User: The surface this binder is to cover runs over several strands, their neighbouring loops and the start of a helix in the type II toxin-antitoxin system HicB family antitoxin from Trebonia sp. The binder is a 66-residue minibinder with two helices.

Target sequence: METTTYSALCERAGRWWTIRVPQVDGLTAQVRSLDQAEIVTRQSIARFLGIPPESIRVEVIPDAPAPVARALQARHAARQAAHAAGQATRAALEALAREGCPFHDAATLLGLTPAEIDHYGPAEAAMPGLRDDSGSLETAGQ

Starting binder: SDELQEEYQRLRREARRKAIRKFDKIKEEKGGSEEGQEEIEKVLKEMQEEFEKLEEEFLERERRRQ

Modelled complex:
């Protein structure tokens, strides 16, 4: 599918962010929260041009004071890095599982936080004796 | 707020305002044309490059103050 990138230039106007899209003549939009700017802009472009939202990419460019802009930029970069790390972590856990690596060893290798262990951990690991009431060797290691 | 931060923000806002004035002028002269759309994309690229230069200078000056 062919995609086109549009620029959402956001300026503070009272309690609202006003959005201009230079590539689309006559289109403006408003959001109360900057985190809604991408979604609202994509939907507005799709409606205005009559094209599928899936073909639309939006780059949000806010006009903000330097300390705010620095914080927003850093927070955006952190979210992007966290997303990429999550994708890589899922792929690594799947690969280690296919190799027979126990989850606790995979978690140690990847340096998972307690929250990540709760998130990715199998429910079976929380109840290790349920399936192994026979006293097999597997219960000794779990 | 630090004087360097205020200067950076002022210059960034000026670059943004300059780009917006160019968008308005392109709309008036070439609105809807393929040539106008190409000029808009060029102005957007120039604005983003200016933002990157201003940010880099700001960060370098902050680093030198340490």
């Amino acid at each position: 599918m062919e995609t086109t990138t549009y620029s959402a230039l956001c300026e503070r106007a009272g309690r609202w962010w006003t959005i201009r899209v230079p590539q689309v003549d006559g289109l403006t939009a408003q959001v109360r929260s900057l985190d809604q700017a991408e979604i609202v802009t994509r939907q507005s472009i799709a409606r205005f041009l009559g094209i599928p939202p899936e073909s639309i990419r939006v780059e949000v460019i806010p006009d903000a004071p330097a300390p705010v802009a620095r914080a927003l930029q850093a927070r955006h970069a952190a979210r992007q890095a966290a997303h990429a790390a999550g994708q890589a972590t899922r792929a690594a856990l799947e690969a280690l599982a296919r190799e027979g690596c126990p989850f606790h060893d995979a978690a140690t290798l990847l340096g998972l936080t307690p929250a990540e262990i709760d998130h990715y951990g199998p429910a079976e690991a929380a109840m290790p004796g349920l399936r192994d009431d026979s006293g097999s060797l597997e219960t000794a290691g779990q | 707020s630090d004087e360097l931060q205020e200067e950076y923000q002022r210059l960034r806002r000026e670059a943004r305002r300059k780009a917006i004035r160019k968008f308005d002028k392109i709309k008036e002269e070439k609105g809807g044309s393929e040539e106008g759309q190409e000029e808009i994309e060029k102005v957007l690229k120039e604005m983003q490059e200016e933002f990157e230069k201003l940010e880099e200078e700001f960060l370098e000056r902050e680093r030198r103050r340490q």

How should I read the comparisons?

Model: Every structure and outcome here is a computed prediction, with no binding measured in an experiment. Each mutant is built on the best design so far and compared with it. The starting binder has no reliably placed binding mode.

User: What do Q9E and F23Y, in the binder's first helix, do?

Model: The pair is predicted to be harmful. It adds a negative charge and a ring hydroxyl, but neither design docks convincingly, so contacts cannot explain the decline.

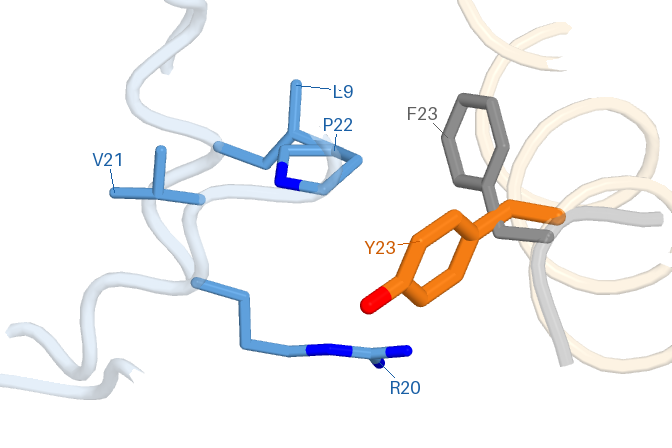
F23Y near target Leu9, Arg20 and Pro22, with the old side chain gray, the new one orange and target residues blue. Only one of the repeated predictions is pictured each time, with dashes for its possible hydrogen bonds; the text goes by what most predictions agree on, which may be fewer bonds.

User: And R16E, in the same helix?

Model: This charge reversal scores below the start. The binder's placement remains uncertain, leaving the cause unclear.

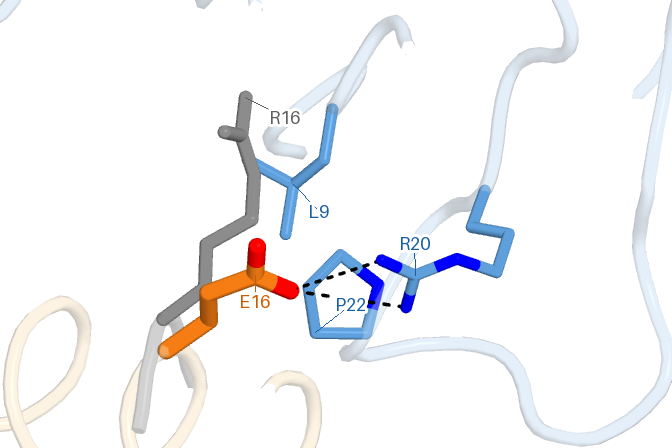
R16E near target Leu9, Arg20 and Pro22, with the old binder overlaid on the new pose.

User: What about Y8R, Q9L, R16A and D24S together?

Model: They are expected to reduce affinity. They redistribute charge and bulk along the first helix, but there is still no trustworthy interface to interpret.

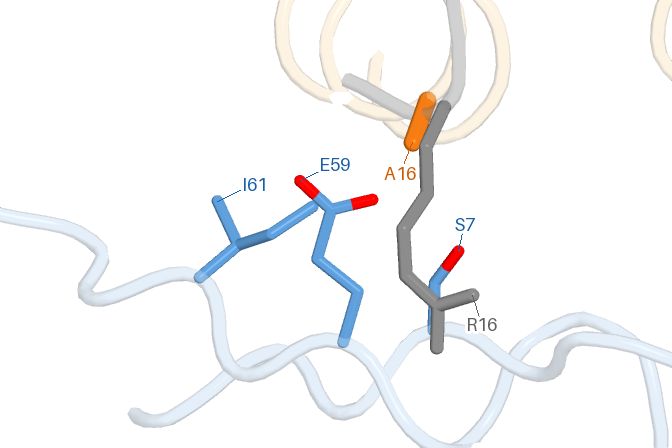
R16A near target Ser7, Glu59 and Ile61, with the old binder overlaid on the new pose.

User: How about S1I at the binder's tip, with M47Q, E55A and F58Y in the second helix?

Model: This mutant is predicted to be damaging, so the start remains the best design so far. With no dependable pose, I cannot trace the loss to any one mutation.

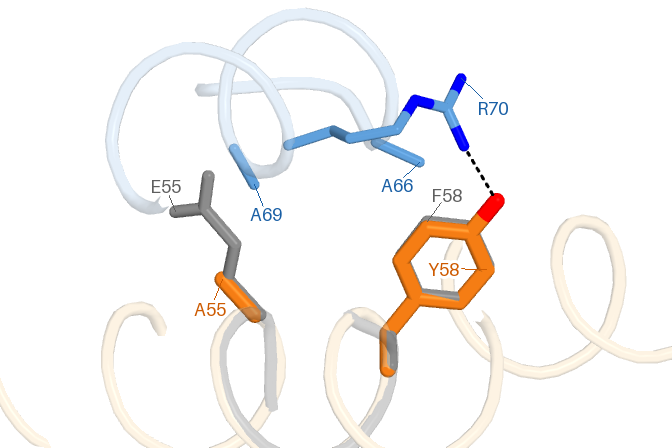
E55A and F58Y near target Ala66, Ala69 and Arg70, with the old binder overlaid on the new pose.

User: What happens with K27H, late in the first helix?

Model: It is predicted to be helpful and is carried forward. The binder now takes a defined position, where His27 hydrogen-bonds to the backbone of target Pro22 and rests against target Asp25. A compact ring may anchor this loop better than a long, flexible lysine.

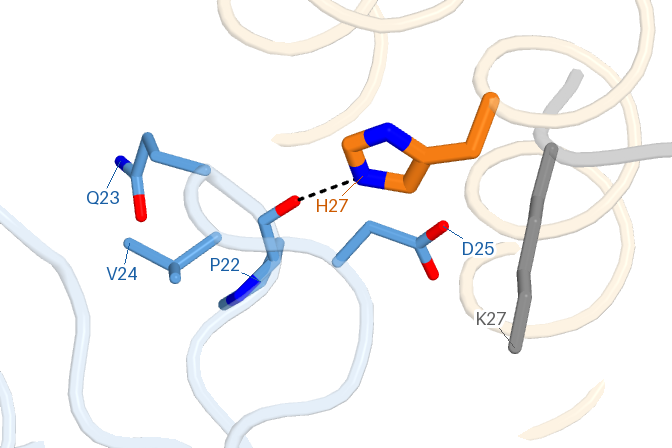
K27H beside target Pro22, Gln23, Val24 and Asp25.

User: Suppose we add D24Y in the first helix and Q37E, E41D and F51H in the second?

Model: The mutant scores far below the best design so far and loses its defined pose. Binder Asp24 had a salt bridge with target Arg20, while binder Gln37 and Glu41 hydrogen-bonded to target Gln23, the former through its backbone. Glutamate cannot donate that backbone bond, and aspartate has less reach, though either explanation is only an inference. Binder Phe51 had no consistent target partner.

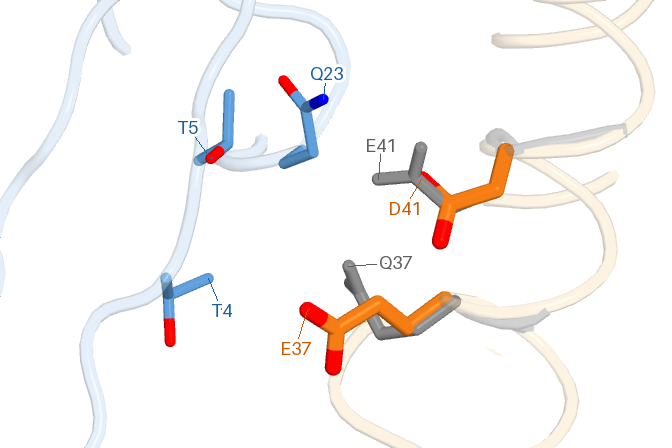
Q37E and E41D near target Thr4, Thr5 and Gln23, with the mutant overlaid on the earlier pose.

User: What does M47Q do alone, midway along the second helix?

Model: It is expected to reduce affinity sharply. Binder Met47 lies against target Leu9, and with glutamine the docking becomes unreliable. The two side chains are similar in size, which suggests that this spot needs a nonpolar one.

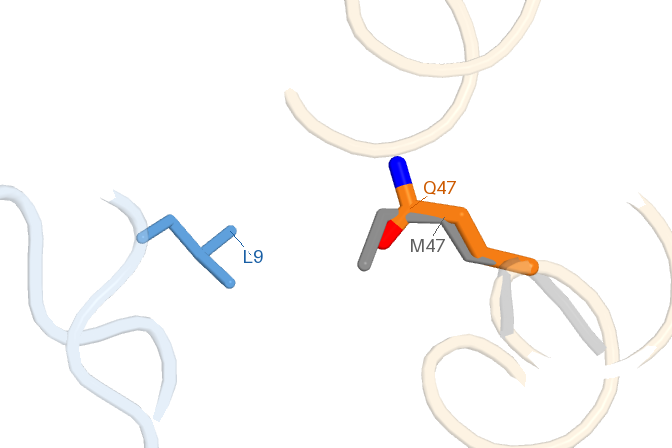
M47Q beside target Leu9, with the mutant overlaid on the earlier pose.

User: And Y8Q, I20T and D24L in the first helix, with E55L in the second?

Model: Together they are predicted to be very damaging. Binder Tyr8 and Glu55 touched target Ala66, Glu55 also paired with target Arg70, and binder Ile20 and Asp24 met target Arg20. The mutant has no settled pose, perhaps because it trims two packing side chains and removes two salt bridges at once.

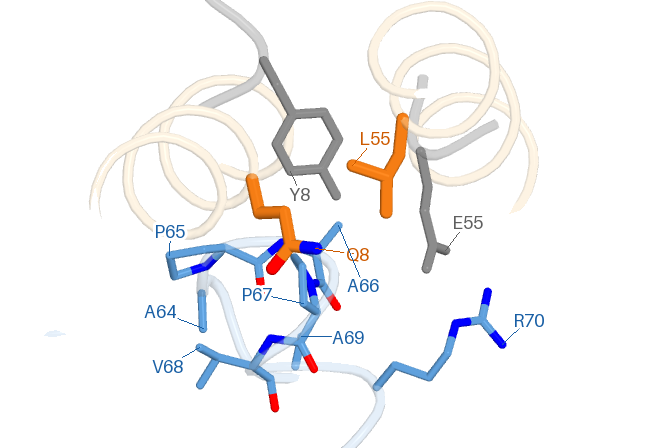
Y8Q and E55L near target Pro65, Ala66, Ala69 and Arg70, with the mutant overlaid on the earlier pose.

User: How do Q5D, early in the first helix, and G32Q, in the connecting loop, fare?

Model: They are predicted to be harmless but bring no gain, and are not kept. Binder position 5 loses a faint contact with target Pro65, which binder Gln9 now leans on. The new Gln32 only grazes target Gln23, Val24 and Asp25, so both mutations appear peripheral.

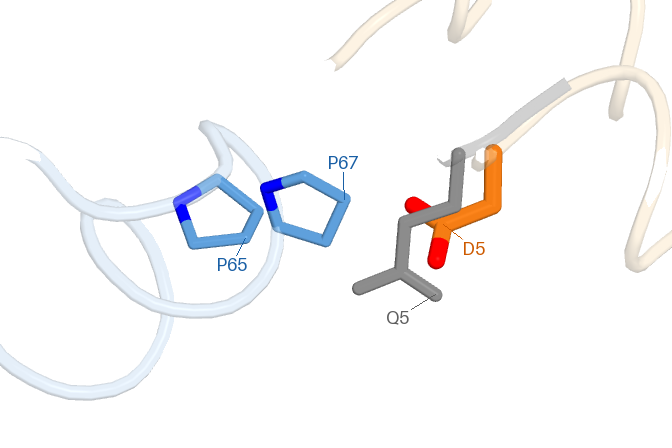
Q5D near target Pro65 and Pro67.

User: What about R13L and M47N, one in each helix?

Model: This pair scores far below the best design so far, with no reliable docking. Binder Arg13 only brushed target Asp63, whereas Met47 covered target Leu9. Another polar amide at 47 is the likelier cause, given M47Q, although R13L may contribute.

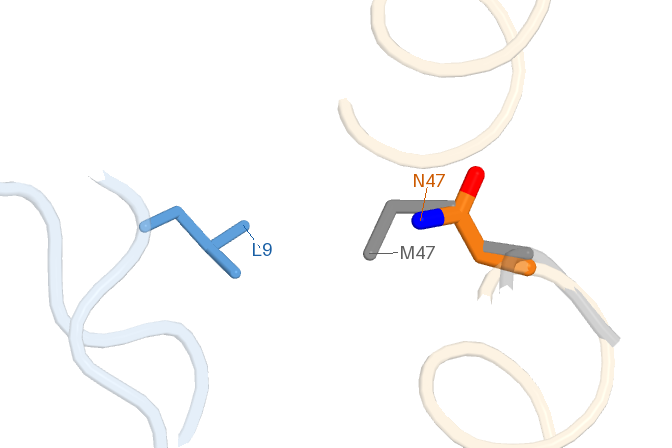
M47N beside target Leu9, with the mutant overlaid on the earlier pose.

User: What comes of Y8M, R12M and R16Y in the first helix, plus Q48N in the second?

Model: The set is predicted to be harmful, and the pose becomes uncertain. Binder Arg12 formed a salt bridge with target Asp63. Binder Arg16 formed one with target Glu11, hydrogen-bonded to the backbone of target Leu9, and touched Leu9 and Asp63. Removing both positive charges plausibly suits this acidic patch poorly. However, binder Tyr8 against target Ala66 changes too, as does binder Gln48, which skimmed target Glu59 and Ile61.

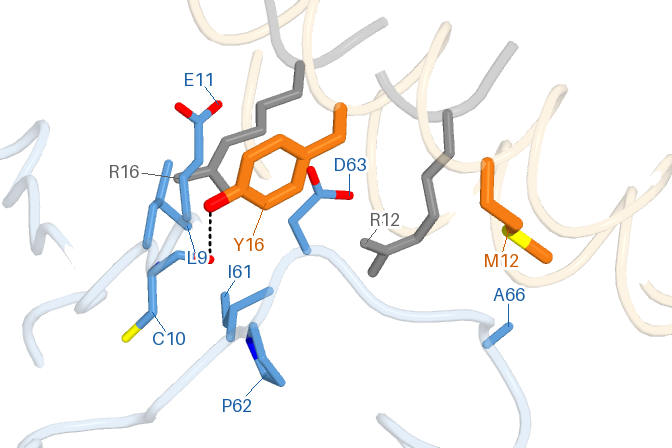
R16Y and R12M near target Leu9, Glu11 and Asp63.

User: And F23I in the first helix, with Q37E, E55L and F58Y in the second?

Model: A large drop in affinity is expected, with no clear pose remaining. The mutations remove binder Phe23's ring from target Pro22, Gln37's hydrogen bond to the target Gln23 backbone, and Glu55's salt bridge with target Arg70. Binder Phe58 had no lasting contact. Aromatic rings often pack well against proline, but this mutant cannot isolate that effect.

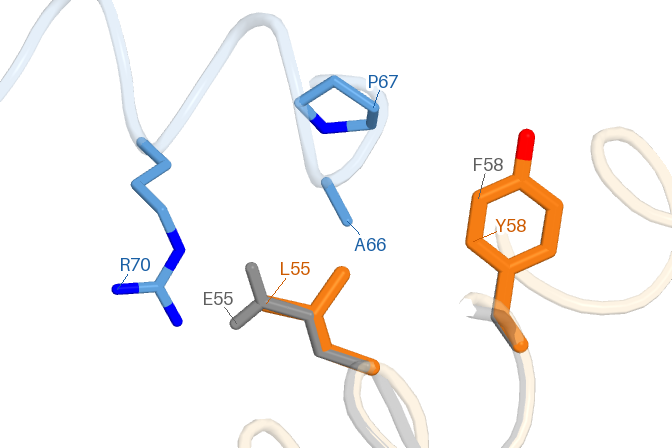
E55L and F58Y near target Ala66, Pro67 and Arg70, with the mutant overlaid on the earlier pose.

User: What do R16L in the first helix and I40P in the second do?

Model: They are predicted to be severely damaging, leaving the binder without a firm placement. Leucine cannot reproduce binder Arg16's polar bonds to target Glu11 and Leu9. Binder Ile40 sat against target Pro22 and Gln23, and proline may also distort its helix. Either could account for the loss.

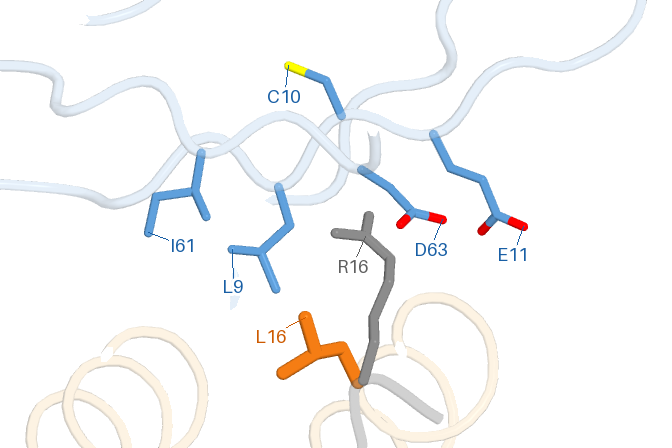
R16L near target Leu9, Glu11 and Asp63, with the mutant overlaid on the earlier pose.

User: How does F58Y fare by itself, late in the second helix?

Model: It is predicted to be tolerated, scoring about level, and is not retained. Tyrosine reaches target Ala66 where phenylalanine had no steady partner, and binder Gln9 settles against target Pro65. These extra contacts bring no evident benefit.

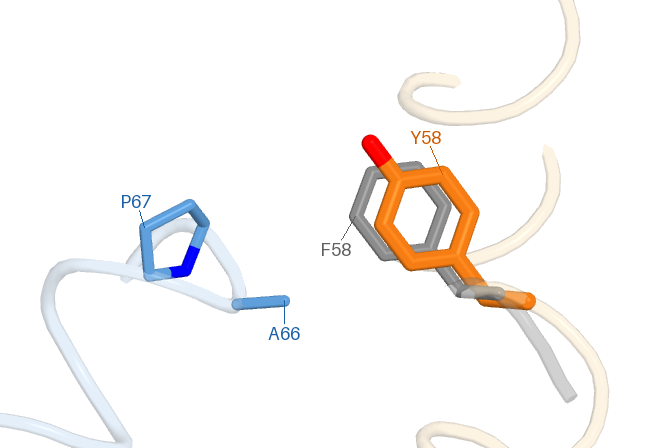
F58Y near target Ala66 and Pro67.

User: What about Q9N in the first helix and L44F in the second?

Model: The pair is expected to reduce affinity greatly, and the defined pose disappears. Binder Gln9 only glanced off target Pro65, while Leu44 fitted against target Ser7. A bulky ring may crowd that strand, though Q9N is not tested separately.

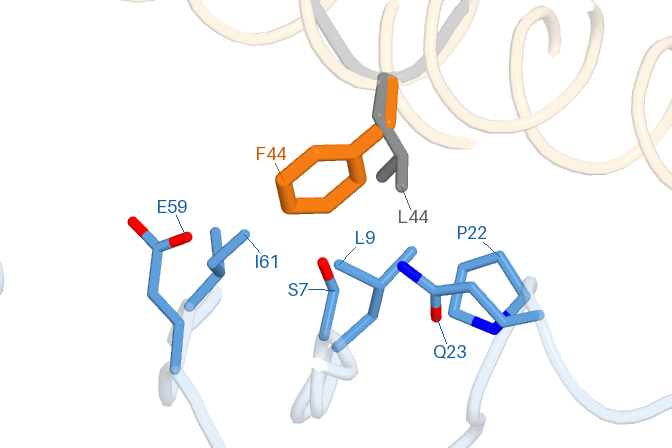
L44F near target Ser7, Leu9 and Pro22, with the mutant overlaid on the earlier pose.

User: And E38R, E41N, L44V and E55L, all in the second helix?

Model: They are predicted to be advantageous, and all four join His27 in the best design so far. Binder Val44 touches target Pro22 as well as Ser7, suggesting that a smaller side chain fits well. Asn41 preserves the hydrogen bond to target Gln23, and position 38 still has no regular contact. Leu55 rests on target Ala69 instead of Ala66, while binder Glu62 takes over the salt bridge to target Arg70.

The gain comes despite binder Asp24 losing target Arg20 and approaching the like-charged target Asp25. No single mutation can be credited, but E55L, present in two earlier losing mutants, is evidently acceptable in this company.

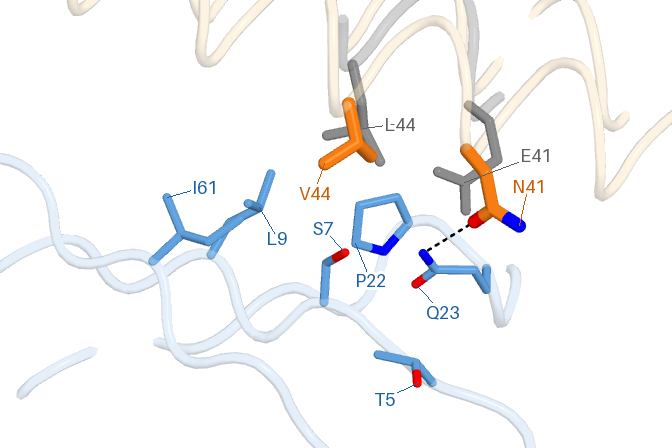
L44V and E41N near target Ser7, Pro22 and Gln23.

User: What happens with F23M and H27K in the first helix?

Model: This mutant scores far below the best design so far and no longer docks convincingly. Binder Phe23 lay against target Leu9 and Pro22, and His27 held the Pro22 backbone. Restoring lysine undoes the earlier gain at 27, a plausible cause, although losing the phenyl ring may matter too.

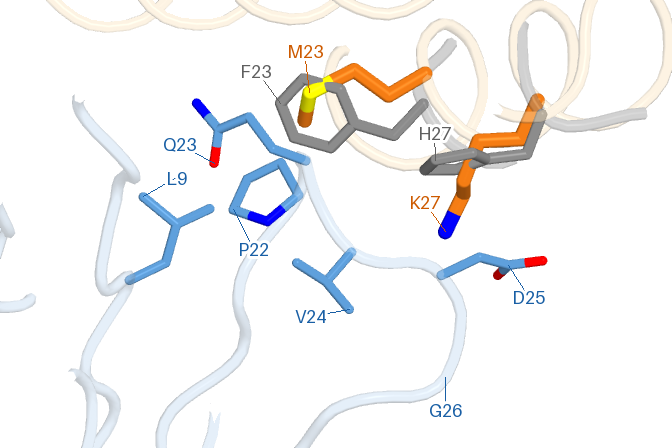
H27K and F23M near target Leu9, Pro22 and Asp25, with the mutant overlaid on the earlier pose.

User: How about Q9D in the first helix with L59I in the second?

Model: They are expected to enhance affinity, and both are kept. Binder Asp9 retains the contact with target Pro65 and adds a hydrogen bond to the backbone of target Ala66. Aspartate suits the exposed backbone NH groups at the start of a helix, which may explain the gain. Ile59 lightly touches target Arg70 as well as Gln73, and binder Asp24 is no longer close to target Asp25, so the credit is uncertain.

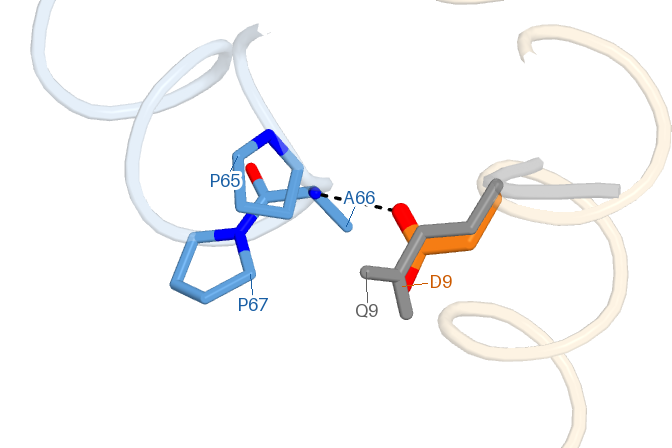
Q9D beside target Pro65, Ala66 and Pro67.

User: And Q37L, early in the second helix?

Model: It is predicted to be neutral, so glutamine stays. Leucine trades the hydrogen bond to the target Gln23 backbone for packing against target Thr4 and Gln23, apparently an even exchange.

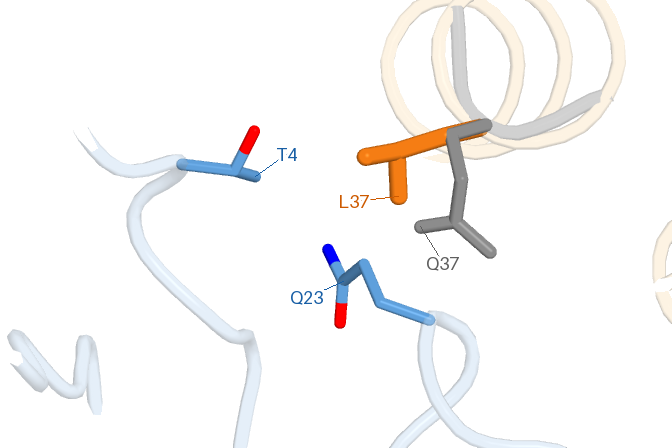
Q37L beside target Thr4 and Gln23.

User: Which design is best overall?

Model: It carries Q9D, K27H, E38R, E41N, L44V, E55L and L59I. It scores far above the start, and its interface is predicted with confidence.

Final binder: SDELQEEYDRLRREARRKAIRKFDKIHEEKGGSEEGQREINKVVKEMQEEFEKLLEEFIERERRRQ

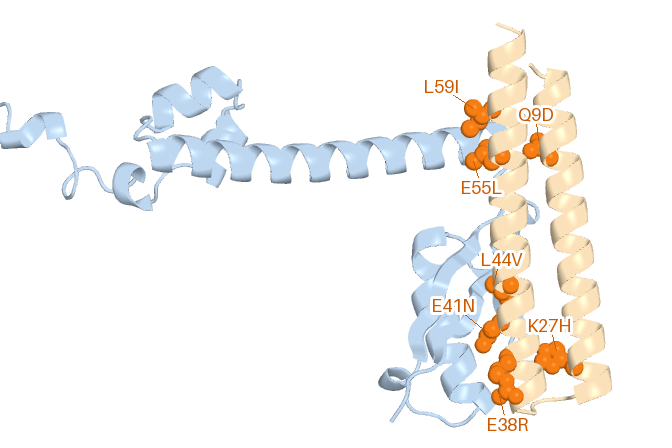
The whole final complex, with the target pale blue, the binder pale orange and side chains that differ from the start as orange spheres.

User: So what does this target want from a binder?

Model: The predictions favor histidine at binder position 27, bonding to the target Pro22 backbone, and nonpolar methionine at 47, against target Leu9. Single mutations support both. Around them, binder Phe23, Ile40 and a compact Val44 cover target Pro22, binder Ile20 meets target Arg20, and binder Asn41 bonds to target Gln23. Binder Gln48 reaches target Glu59 and Ile61.

Toward the target's helix, they favor aspartate at binder position 9 for the Ala66 backbone, with binder Tyr8, Leu55 and Phe58 covering target Ala66 and Ala69. Binder Arg12 and Glu62 supply opposite charges for target Asp63 and Arg70. These preferences rest largely on grouped mutations and modelled contacts. Binder position 37 accepts glutamine or leucine, and 58 phenylalanine or tyrosine.

The predictions argue against polar amides at binder position 47 and lysine at 27. More tentatively, they discourage a bulky ring at 44, proline at 40, losing the ring at 23, and removing the arginines at 12 and 16.